Scientist: The target is the putative monooxygenase ydhR: MPVLLQVDFKSEGPFGQEMSEAYADLAKSINGEPGFLWKIWTENEETQEAGGIYLFDTRQHAEDYLTMHTARLESFGITGIRGRIFDVNGPLTEMTSGPVK

The starting antibody Fv is: VH: QVQLVQSGAEVKKPGSSVKVSCKASGGTFSRGYFSWVRQAPGQGLEYLGYIKPSDGETRYNQKFKGRVTITADKSTSTAYMELSSLRSEDTAVYYCARLILDMQTWTLIDYWGQGTMVTVSS VL: DVVMTQSPLSLPVTLGQPASISCRSSQSFDERIAKETLYWFQQRPGQSPRRLIYKASTLDSGVPDRFSGSGSGTDFTLKISRVEAEDVGVYYCMQLLKGLMTFGQGTKLEIK

Folding the sequences together gives this model.
């Protein structure tokens, strides 16, 4: 059963269309991450936060990605990094039309 | 285009202080960090510390034991480094460097000032 | 604290010949993280440092392709396939950790 990874961090920007342009190459490269299924990219300009909600095929792949990505964000001096991994309740998610694959 | 222009060369006596300025143009001043790096004659690069203009966070190389103070003035887009209790060993070129996160490459883009020669002699 | 150790510290090279500079980190990182945070800088005489390579092996814009970077984990290498006169200067590896720039001692490249 796939697992969900939530990551948020403090971001100086960019946001909106500028964010889409700035992150385009990263977004393409994420498709090659082991076990990666999809990502919803999140941003909140009011609170100065960015991040994403990711689906991975296994907990190990999600954990490996979180470890690497947290260290990468830290190397840039980014703070307020929150990363959490959740199991997906398949039946309830399907009842509400949520993507499980 | 990001540019950094530093204040001019200084000659100082031991025991005094020096304050070097670094005026930034281009880009958003509050994004990224301002770092200070020095280079004594014939020596390598030595990191002093940084300031993040966005929240004023500073971090210093402990080697300087509180002799260094880094500040930023958003209204003039200028960062400053002050080194106190100067010694002859502090004779060096002092560089400011601005580090901005490039989201396309996920690397820090570094922009460097021209350097400021500080000579400490009696 | 992380220490970056370069070898050699002095590198005399004949024009047109290859050069190789080693850099070792005192701290072991995951292979991906180590590459993501490793940079090479060049400092020509009388000039500010200039980034040559980021992510251990990616050439910065405008850097000639005779430069290359490789390595992972704790061991990294900068190579110049054919040294030219303009390559004279000091080369630094740098590892970026929590916003801190940690430089190696530098390798002075000279034409002999």
């Amino acid at each position: 059963m796939p697992v969900l990874l939530q990551v948020d961090f403090k971001s100086e920007g960019p946001f909106g269309q500028e964010m889409s342009e700035a992150y385009a190459d990263l977004a393409k490269s994420i498709n090659g991450e082991p076990g990666f299924l999809w990502k919803i990219w999140t941003e909140n300009e009011e609170t100065q936060e960015a991040g994403g909600i990711y689906l991975f095929d296994t907990r190990q792949h999600a954990e490996d990605y979180l470890t690497m990505h947290t260290a990468r964000l830290e190397s840039f001096g980014i703070t307020g990094i929150r990363g959490r991994i959740f199991d997906v309740n398949g039946p309830l998610t399907e009842m509400t039309s949520g993507p499980v694959k | 285009q990001v540019q950094l222009v530093q204040s001019g060369a200084e000659v100082k006596k031991p025991g005094s202080s020096v304050k070097v300025s670094c005026k930034a143009s281009g880009g958003t001043f509050s994004r990224g960090y301002f770092s200070w790096v020095r280079q004594a004659p014939g020596q390598g690069l030595e990191y002093l510390g940084y300031i993040k203009p966005s929240d004023g966070e500073t971090r210093y190389n402990q080697k300087f034991k509180g002799r260094v103070t880094i500040t930023a003035d958003k209204s003039t887009s200028t960062a400053y480094m002050e080194l106190s209790s100067l010694r002859s060993e502090d004779t060096a070129v002092y560089y400011c460097a601005r580090l901005i996160l490039d989201m396309q490459t996920w690397t820090l883009i570094d922009y460097w000032g021209q350097g400021t020669m500080v000579t400490v002699s009696s | 604290d992380v220490v970056m150790t370069q070898s050699p510290l002095s590198l005399p090279v004949t024009l047109g010949q290859p050069a190789s500079i080693s850099c070792r980190s005192s701290q072991s990182f995951d292979e991906r993280i180590a590459k993501e945070t490793l940079y090479w800088f060049q400092q020509r005489p009388g000039q500010s440092p200039r980034r040559l390579i980021y992510k251990a092996s990616t050439l910065d814009s405008g850097v000639p392709d005779r430069f290359s970077g490789s390595g992972s984990g704790t061991d990294f290498t900068l190579k110049i396939s054919r040294v030219e006169a303009e390559d004279v200067g000091v080369y630094y590896c740098m590892q970026l950790l929590k916003g801190l720039m940690t430089f190696g001692q530098g390798t002075k490249l000279e034409i002999k």

Colleague: All structures and outcomes here are computed predictions, with nothing measured in a lab.

Scientist: Numbering each chain sequentially, with H: and L: for the binder's heavy and light chains and no prefix for the target, what does H:Gln104Asn in CDR-H3 do?

Colleague: The starting design has no reliable placement, so the glutamine's contacts are unknown. The variant ranks higher and becomes the parent, the design that further changes build on. Asparagine hydrogen-bonds to the backbone of Ala22 and Leu26 and rests against Ala22 and Tyr23. Being one methylene shorter probably puts its amide where this helix can engage it.

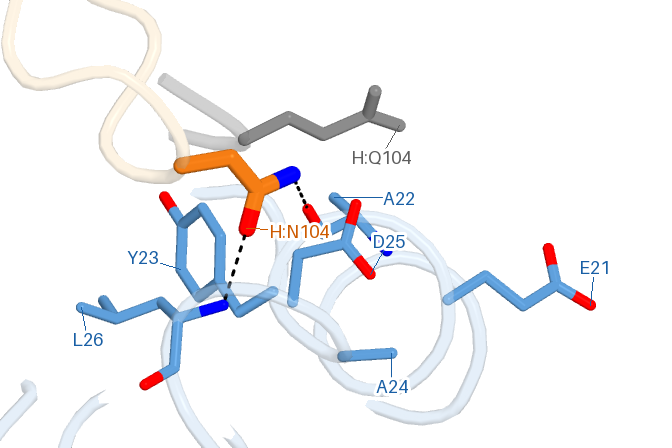
H:Gln104Asn beside target residues Glu21 to Leu26, with the old side chain gray, the new one orange and the target's residues blue. Dashes in these pictures mark polar contacts in a single prediction; the text follows the consensus of the predictions, so the two can differ.

Scientist: What about H:Trp106Asp, in the same loop?

Colleague: The tryptophan lies against Leu26, His69, Arg72, Leu73 and Phe76. With aspartate the design ranks lower and cannot be placed reliably. A small, charged group is presumably a poor cover for this largely nonpolar patch.

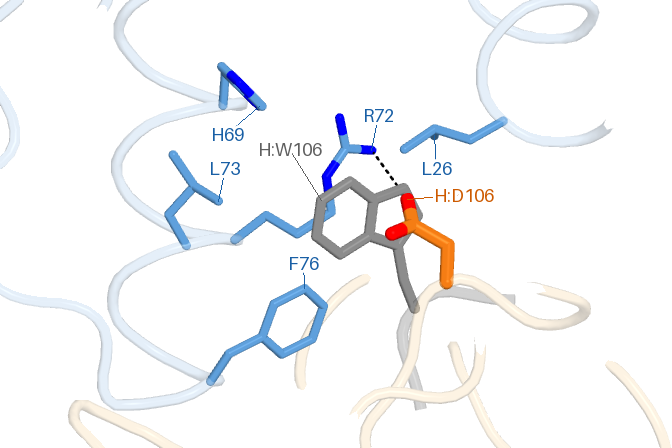
H:Trp106Asp with the target's Leu26, His69, Arg72, Leu73 and Phe76.

Scientist: And L:Lys98Gly in CDR-L3?

Colleague: The lysine touches Gly77, and its backbone hydrogen-bonds to that of Ser75. The ranking is about the same, so lysine stays. Glycine loses the Gly77 contact but keeps the hydrogen bond, suggesting that the main chain matters more than the side chain here.

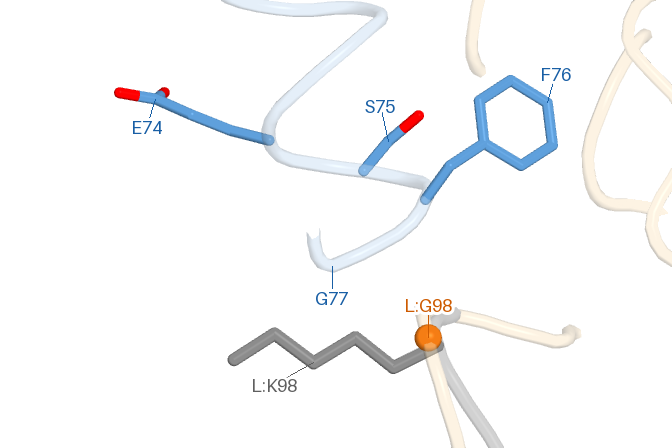
L:Lys98Gly beside target residues Glu74 to Gly77.

Scientist: How does H:Trp106Tyr fare?

Colleague: It replaces the indole on the patch around Leu26 and Phe76, and ranks about level with the parent, which keeps tryptophan. Tyrosine retains the contacts except Leu73, while L:Ile33 gains one with Met68. Another large aromatic ring apparently does much the same job.

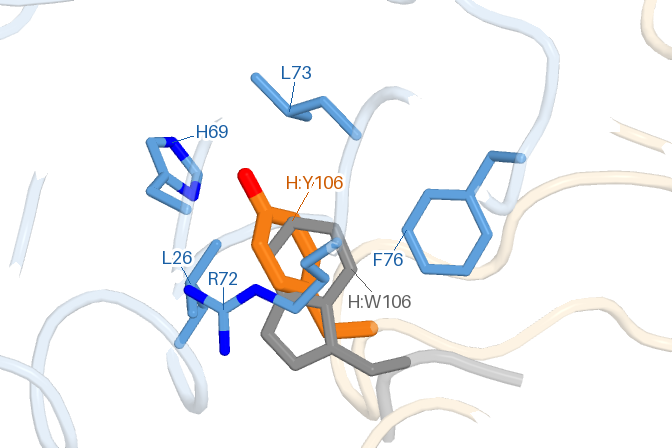
H:Trp106Tyr among the target's Leu26, His69, Arg72, Leu73 and Phe76.

Scientist: What happens with H:Asn104Val?

Colleague: The asparagine bonds to the backbone of Ala22 and Leu26. Valine ranks lower, leaving no dependable picture of the complex. Its branched hydrocarbon side chain cannot form those hydrogen bonds, which is the likely cost.

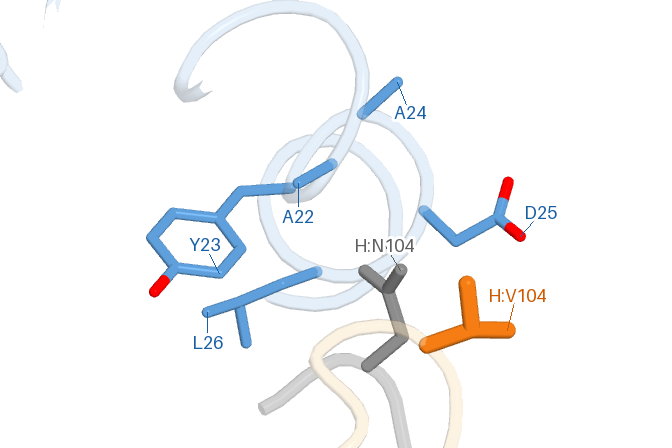
H:Asn104Val laid onto the parent's pose, beside target residues Ala22 to Leu26.

Scientist: And H:Lys52Tyr in CDR-H2?

Colleague: The lysine donates a hydrogen bond to the Gly77 backbone. The ranking hardly moves, and the change is not kept. Tyrosine only grazes Glu12, so that bond seems dispensable.

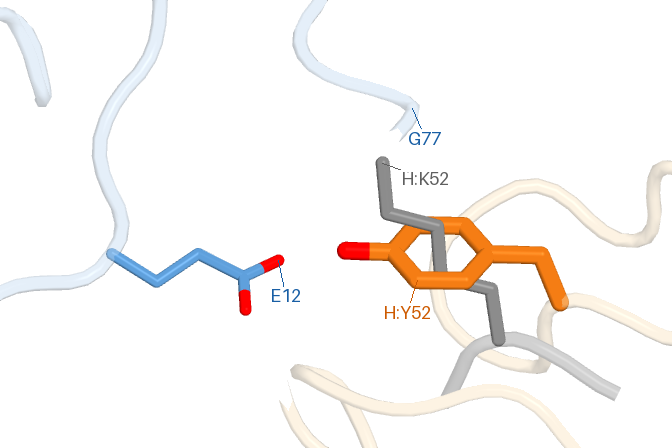
H:Lys52Tyr with the target's Glu12 and Gly77.

Scientist: What does H:Ser30Gln do in CDR-H1?

Colleague: Serine just brushes Glu12. This variant ranks about the same, and the parent stands. Glutamine makes equally faint contact, as might be expected at the rim of an interface.

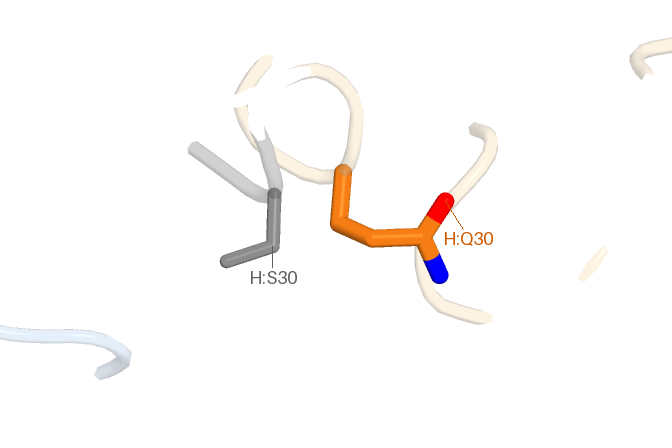
H:Ser30Gln, with no target residue near enough to draw.

Scientist: How about H:Asn104Asp?

Colleague: The parent's amide bonds to the helix backbone at Ala22 and Leu26. Aspartate ranks lower, and its placement is uncertain. It has nearly the same shape but lacks the NH2 donor, and its negative charge may sit badly near backbone carbonyls and Asp25.

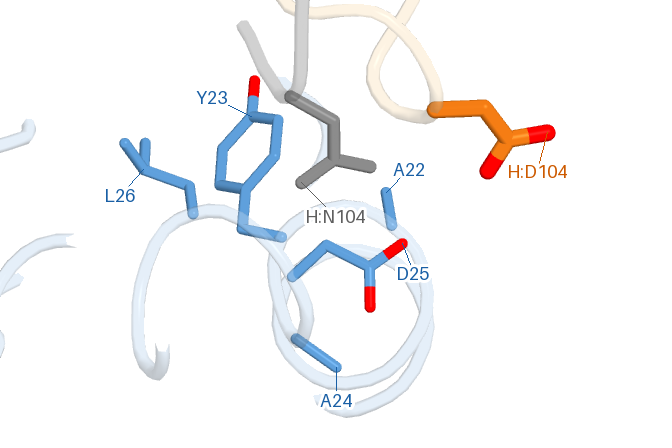
H:Asn104Asp superimposed on the parent's pose, with target residues Ala22 to Leu26.

Scientist: What about L:Leu97Asn in CDR-L3?

Colleague: Leucine scarcely reaches Ser75. The variant ranks far higher and is the new parent. Asparagine also only skims Ser75, but elsewhere H:Asp55 forms a salt bridge with Lys10, H:Asn104 adds a hydrogen bond to Asp25, and L:Thr37 meets Phe76. The local contacts don't explain the gain; the change may alter the loop and how the whole Fv sits.

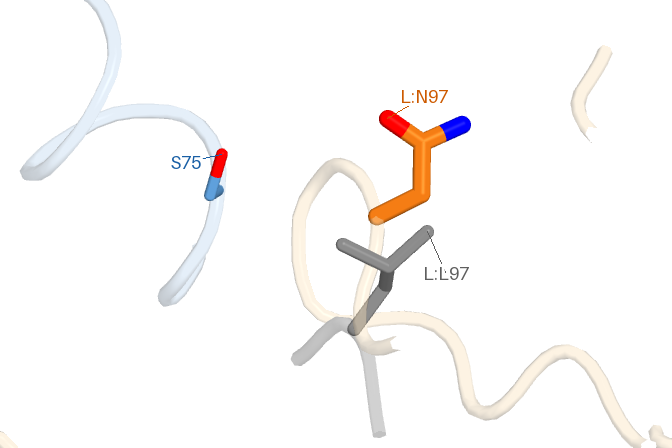
L:Leu97Asn next to the target's Ser75.

Scientist: How does H:Asn104Met compare?

Colleague: Asparagine now bonds to the backbone of Ala22, Asp25 and Leu26, and to the Asp25 side chain. Methionine ranks far lower. It makes only glancing contact with Glu21, Ala22, Tyr23 and Asp25, so a flexible nonpolar chain seems unable to replace that polar network.

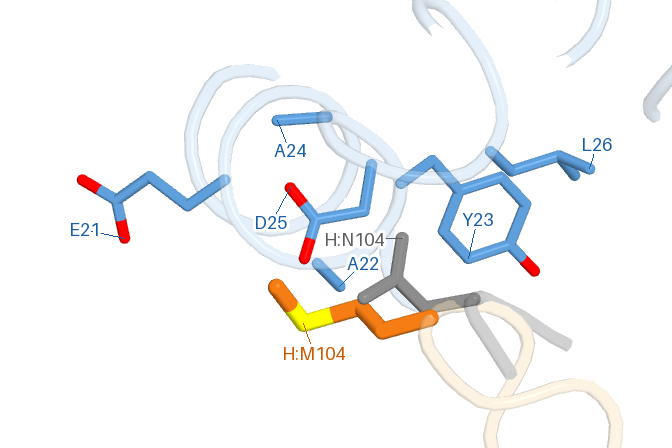
H:Asn104Met alongside target residues Glu21 to Leu26.

Scientist: And H:Asn104Gln, restoring the starting residue?

Colleague: It replaces the same asparagine, bonded to Ala22, Asp25 and Leu26, and the design ranks far lower. Glutamine leans on Ala22 and Asp25, but hydrogen-bonds only through its own backbone, to that of Ala22. An amide evidently needs the matching reach too.

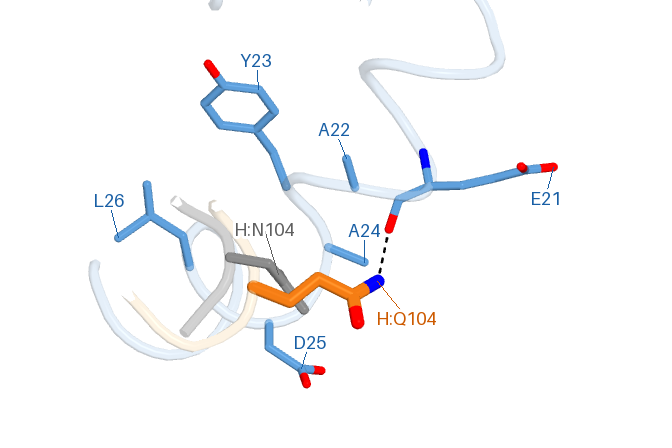
H:Asn104Gln with target residues Glu21 to Leu26.

Scientist: What does L:Ile33Val do in CDR-L1?

Colleague: Isoleucine sits against Ala71 and Arg72. Valine ranks higher and is carried forward. It keeps those contacts and adds Met68, which L:Asp30 now touches too. A smaller branched side chain may let the loop settle closer to this helix.

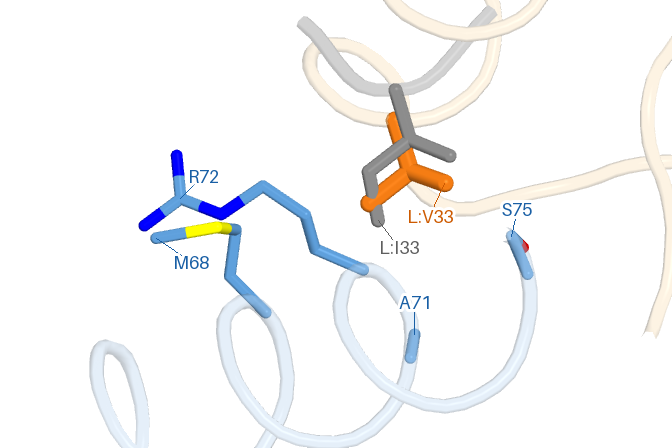
L:Ile33Val with the target's Met68, Ala71, Arg72 and Ser75.

Scientist: What happens with H:Trp106Glu?

Colleague: Tryptophan still covers Leu26, His69, Arg72, Leu73 and Phe76. The variant ranks far lower, with no trustworthy arrangement of the complex. As with aspartate, the likely problem is trading a broad ring for a charge, even with Arg72 nearby as a possible partner.

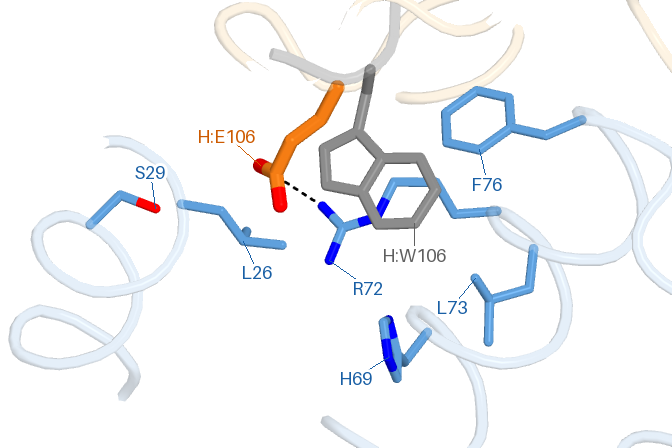
H:Trp106Glu amid the target's Leu26, Ser29, His69, Arg72, Leu73 and Phe76.

Scientist: And H:Tyr33Met/L:Phe29Arg, in CDR-H1 and CDR-L1?

Colleague: The tyrosine lightly touches Phe76, and the phenylalanine grazes Ser75. Together the changes rank higher, and both enter the parent. Methionine remains marginal at Phe76, whereas arginine hydrogen-bonds to Ser75. Giving that serine a polar partner plausibly helps, but neither change appears alone, so the credit cannot be assigned.

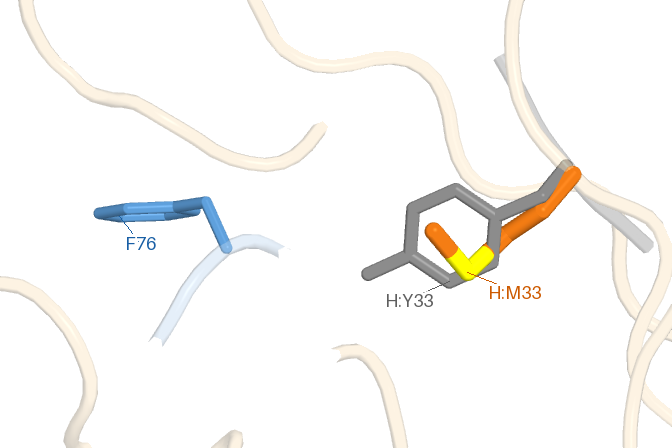
H:Tyr33Met near the target's Phe76.

Scientist: How about L:Leu38Phe in CDR-L1?

Colleague: The leucine has no consistent contact with the target. The ranking is essentially unchanged, so leucine remains. Phenylalanine has none either, which probably explains the indifference.

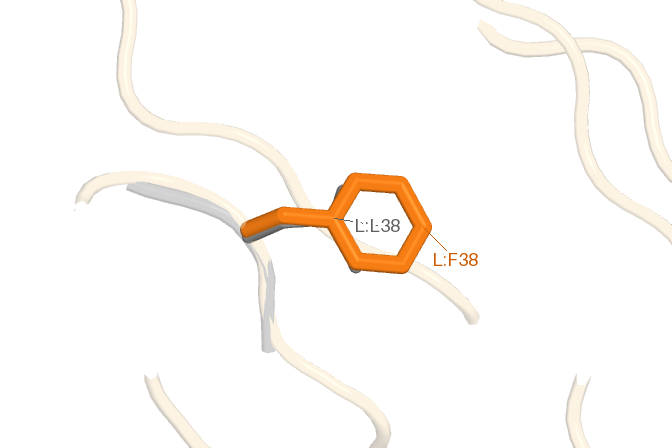
L:Leu38Phe, with no target residue within drawing range.

Scientist: What does H:Leu101Asp/L:Thr37Ser do?

Colleague: The CDR-H3 leucine rests on Phe76 and Ile78, and the CDR-L1 threonine on Phe76. This pair ranks lower and is dropped. Aspartate keeps Phe76 but loses Ile78 and brings its negative charge near Glu12, while serine makes no lasting contact. Elsewhere, H:Ser54 gains contact with Glu12, and H:Met103 with Leu73 and Ile78. However, the hydrogen bonds from H:Asn104 to Asp25 and from L:Arg29 to Ser75 disappear, and L:Glu36 leaves Phe76. Charge repulsion and looser packing around Phe76 could both contribute, though the two changes cannot be separated.

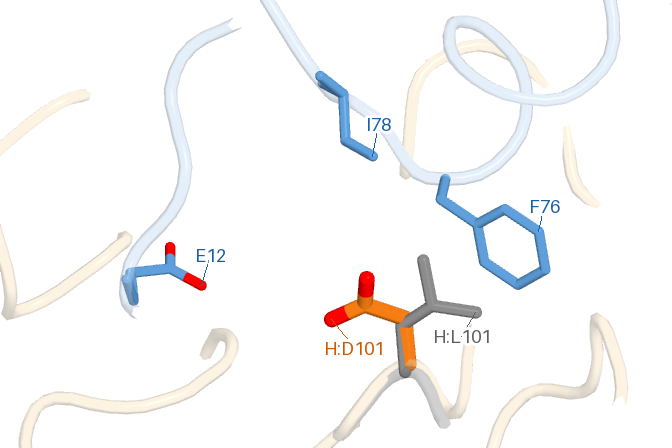
H:Leu101Asp with the target's Glu12, Phe76 and Ile78.

Scientist: Which design is best overall?

Colleague: The one carrying H:Tyr33Met/H:Gln104Asn/L:Phe29Arg/L:Ile33Val/L:Leu97Asn. It ranks far higher than the start and has a confidently predicted interface. Its sequence is: VH: QVQLVQSGAEVKKPGSSVKVSCKASGGTFSRGMFSWVRQAPGQGLEYLGYIKPSDGETRYNQKFKGRVTITADKSTSTAYMELSSLRSEDTAVYYCARLILDMNTWTLIDYWGQGTMVTVSS VL: DVVMTQSPLSLPVTLGQPASISCRSSQSRDERVAKETLYWFQQRPGQSPRRLIYKASTLDSGVPDRFSGSGSGTDFTLKISRVEAEDVGVYYCMQLNKGLMTFGQGTKLEIK

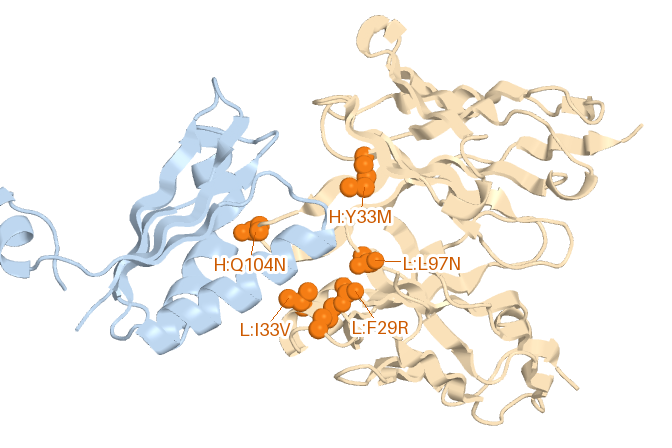
The whole final complex, with the target pale blue, the binder pale orange and side chains that differ from the start as orange spheres.

Scientist: So what does this target want from a binder?

Colleague: The predictions favor a CDR-H3 that combines precise hydrogen bonding with nonpolar packing. At H:104 they favor asparagine, whose short amide engages the helix from Ala22 to Leu26, over glutamine, aspartate, valine or methionine. At H:106 they favor a large aromatic, tryptophan or tyrosine, against Leu26, His69, Arg72 and Phe76. H:Leu101, L:Thr37 and L:Leu96 help surround Phe76.

In the light chain, the favored design has compact L:Val33 against Met68, Ala71 and Arg72, and asparagine at L:97, whose benefit seems indirect. Ser75 is held by L:Arg29 and the CDR-L3 backbone. Modelled salt bridges join H:Arg31 to Glu18, L:Arg32 to Glu33 and L:Glu36 to Arg72, though no variant tests them.

H:30, H:52, L:38 and L:98 each tolerate the one replacement tried. The predictions argue against acidic residues at H:106, losing or lengthening the amide at H:104 and, less certainly, thinning the packing around Phe76 or placing a negative charge beside Glu12.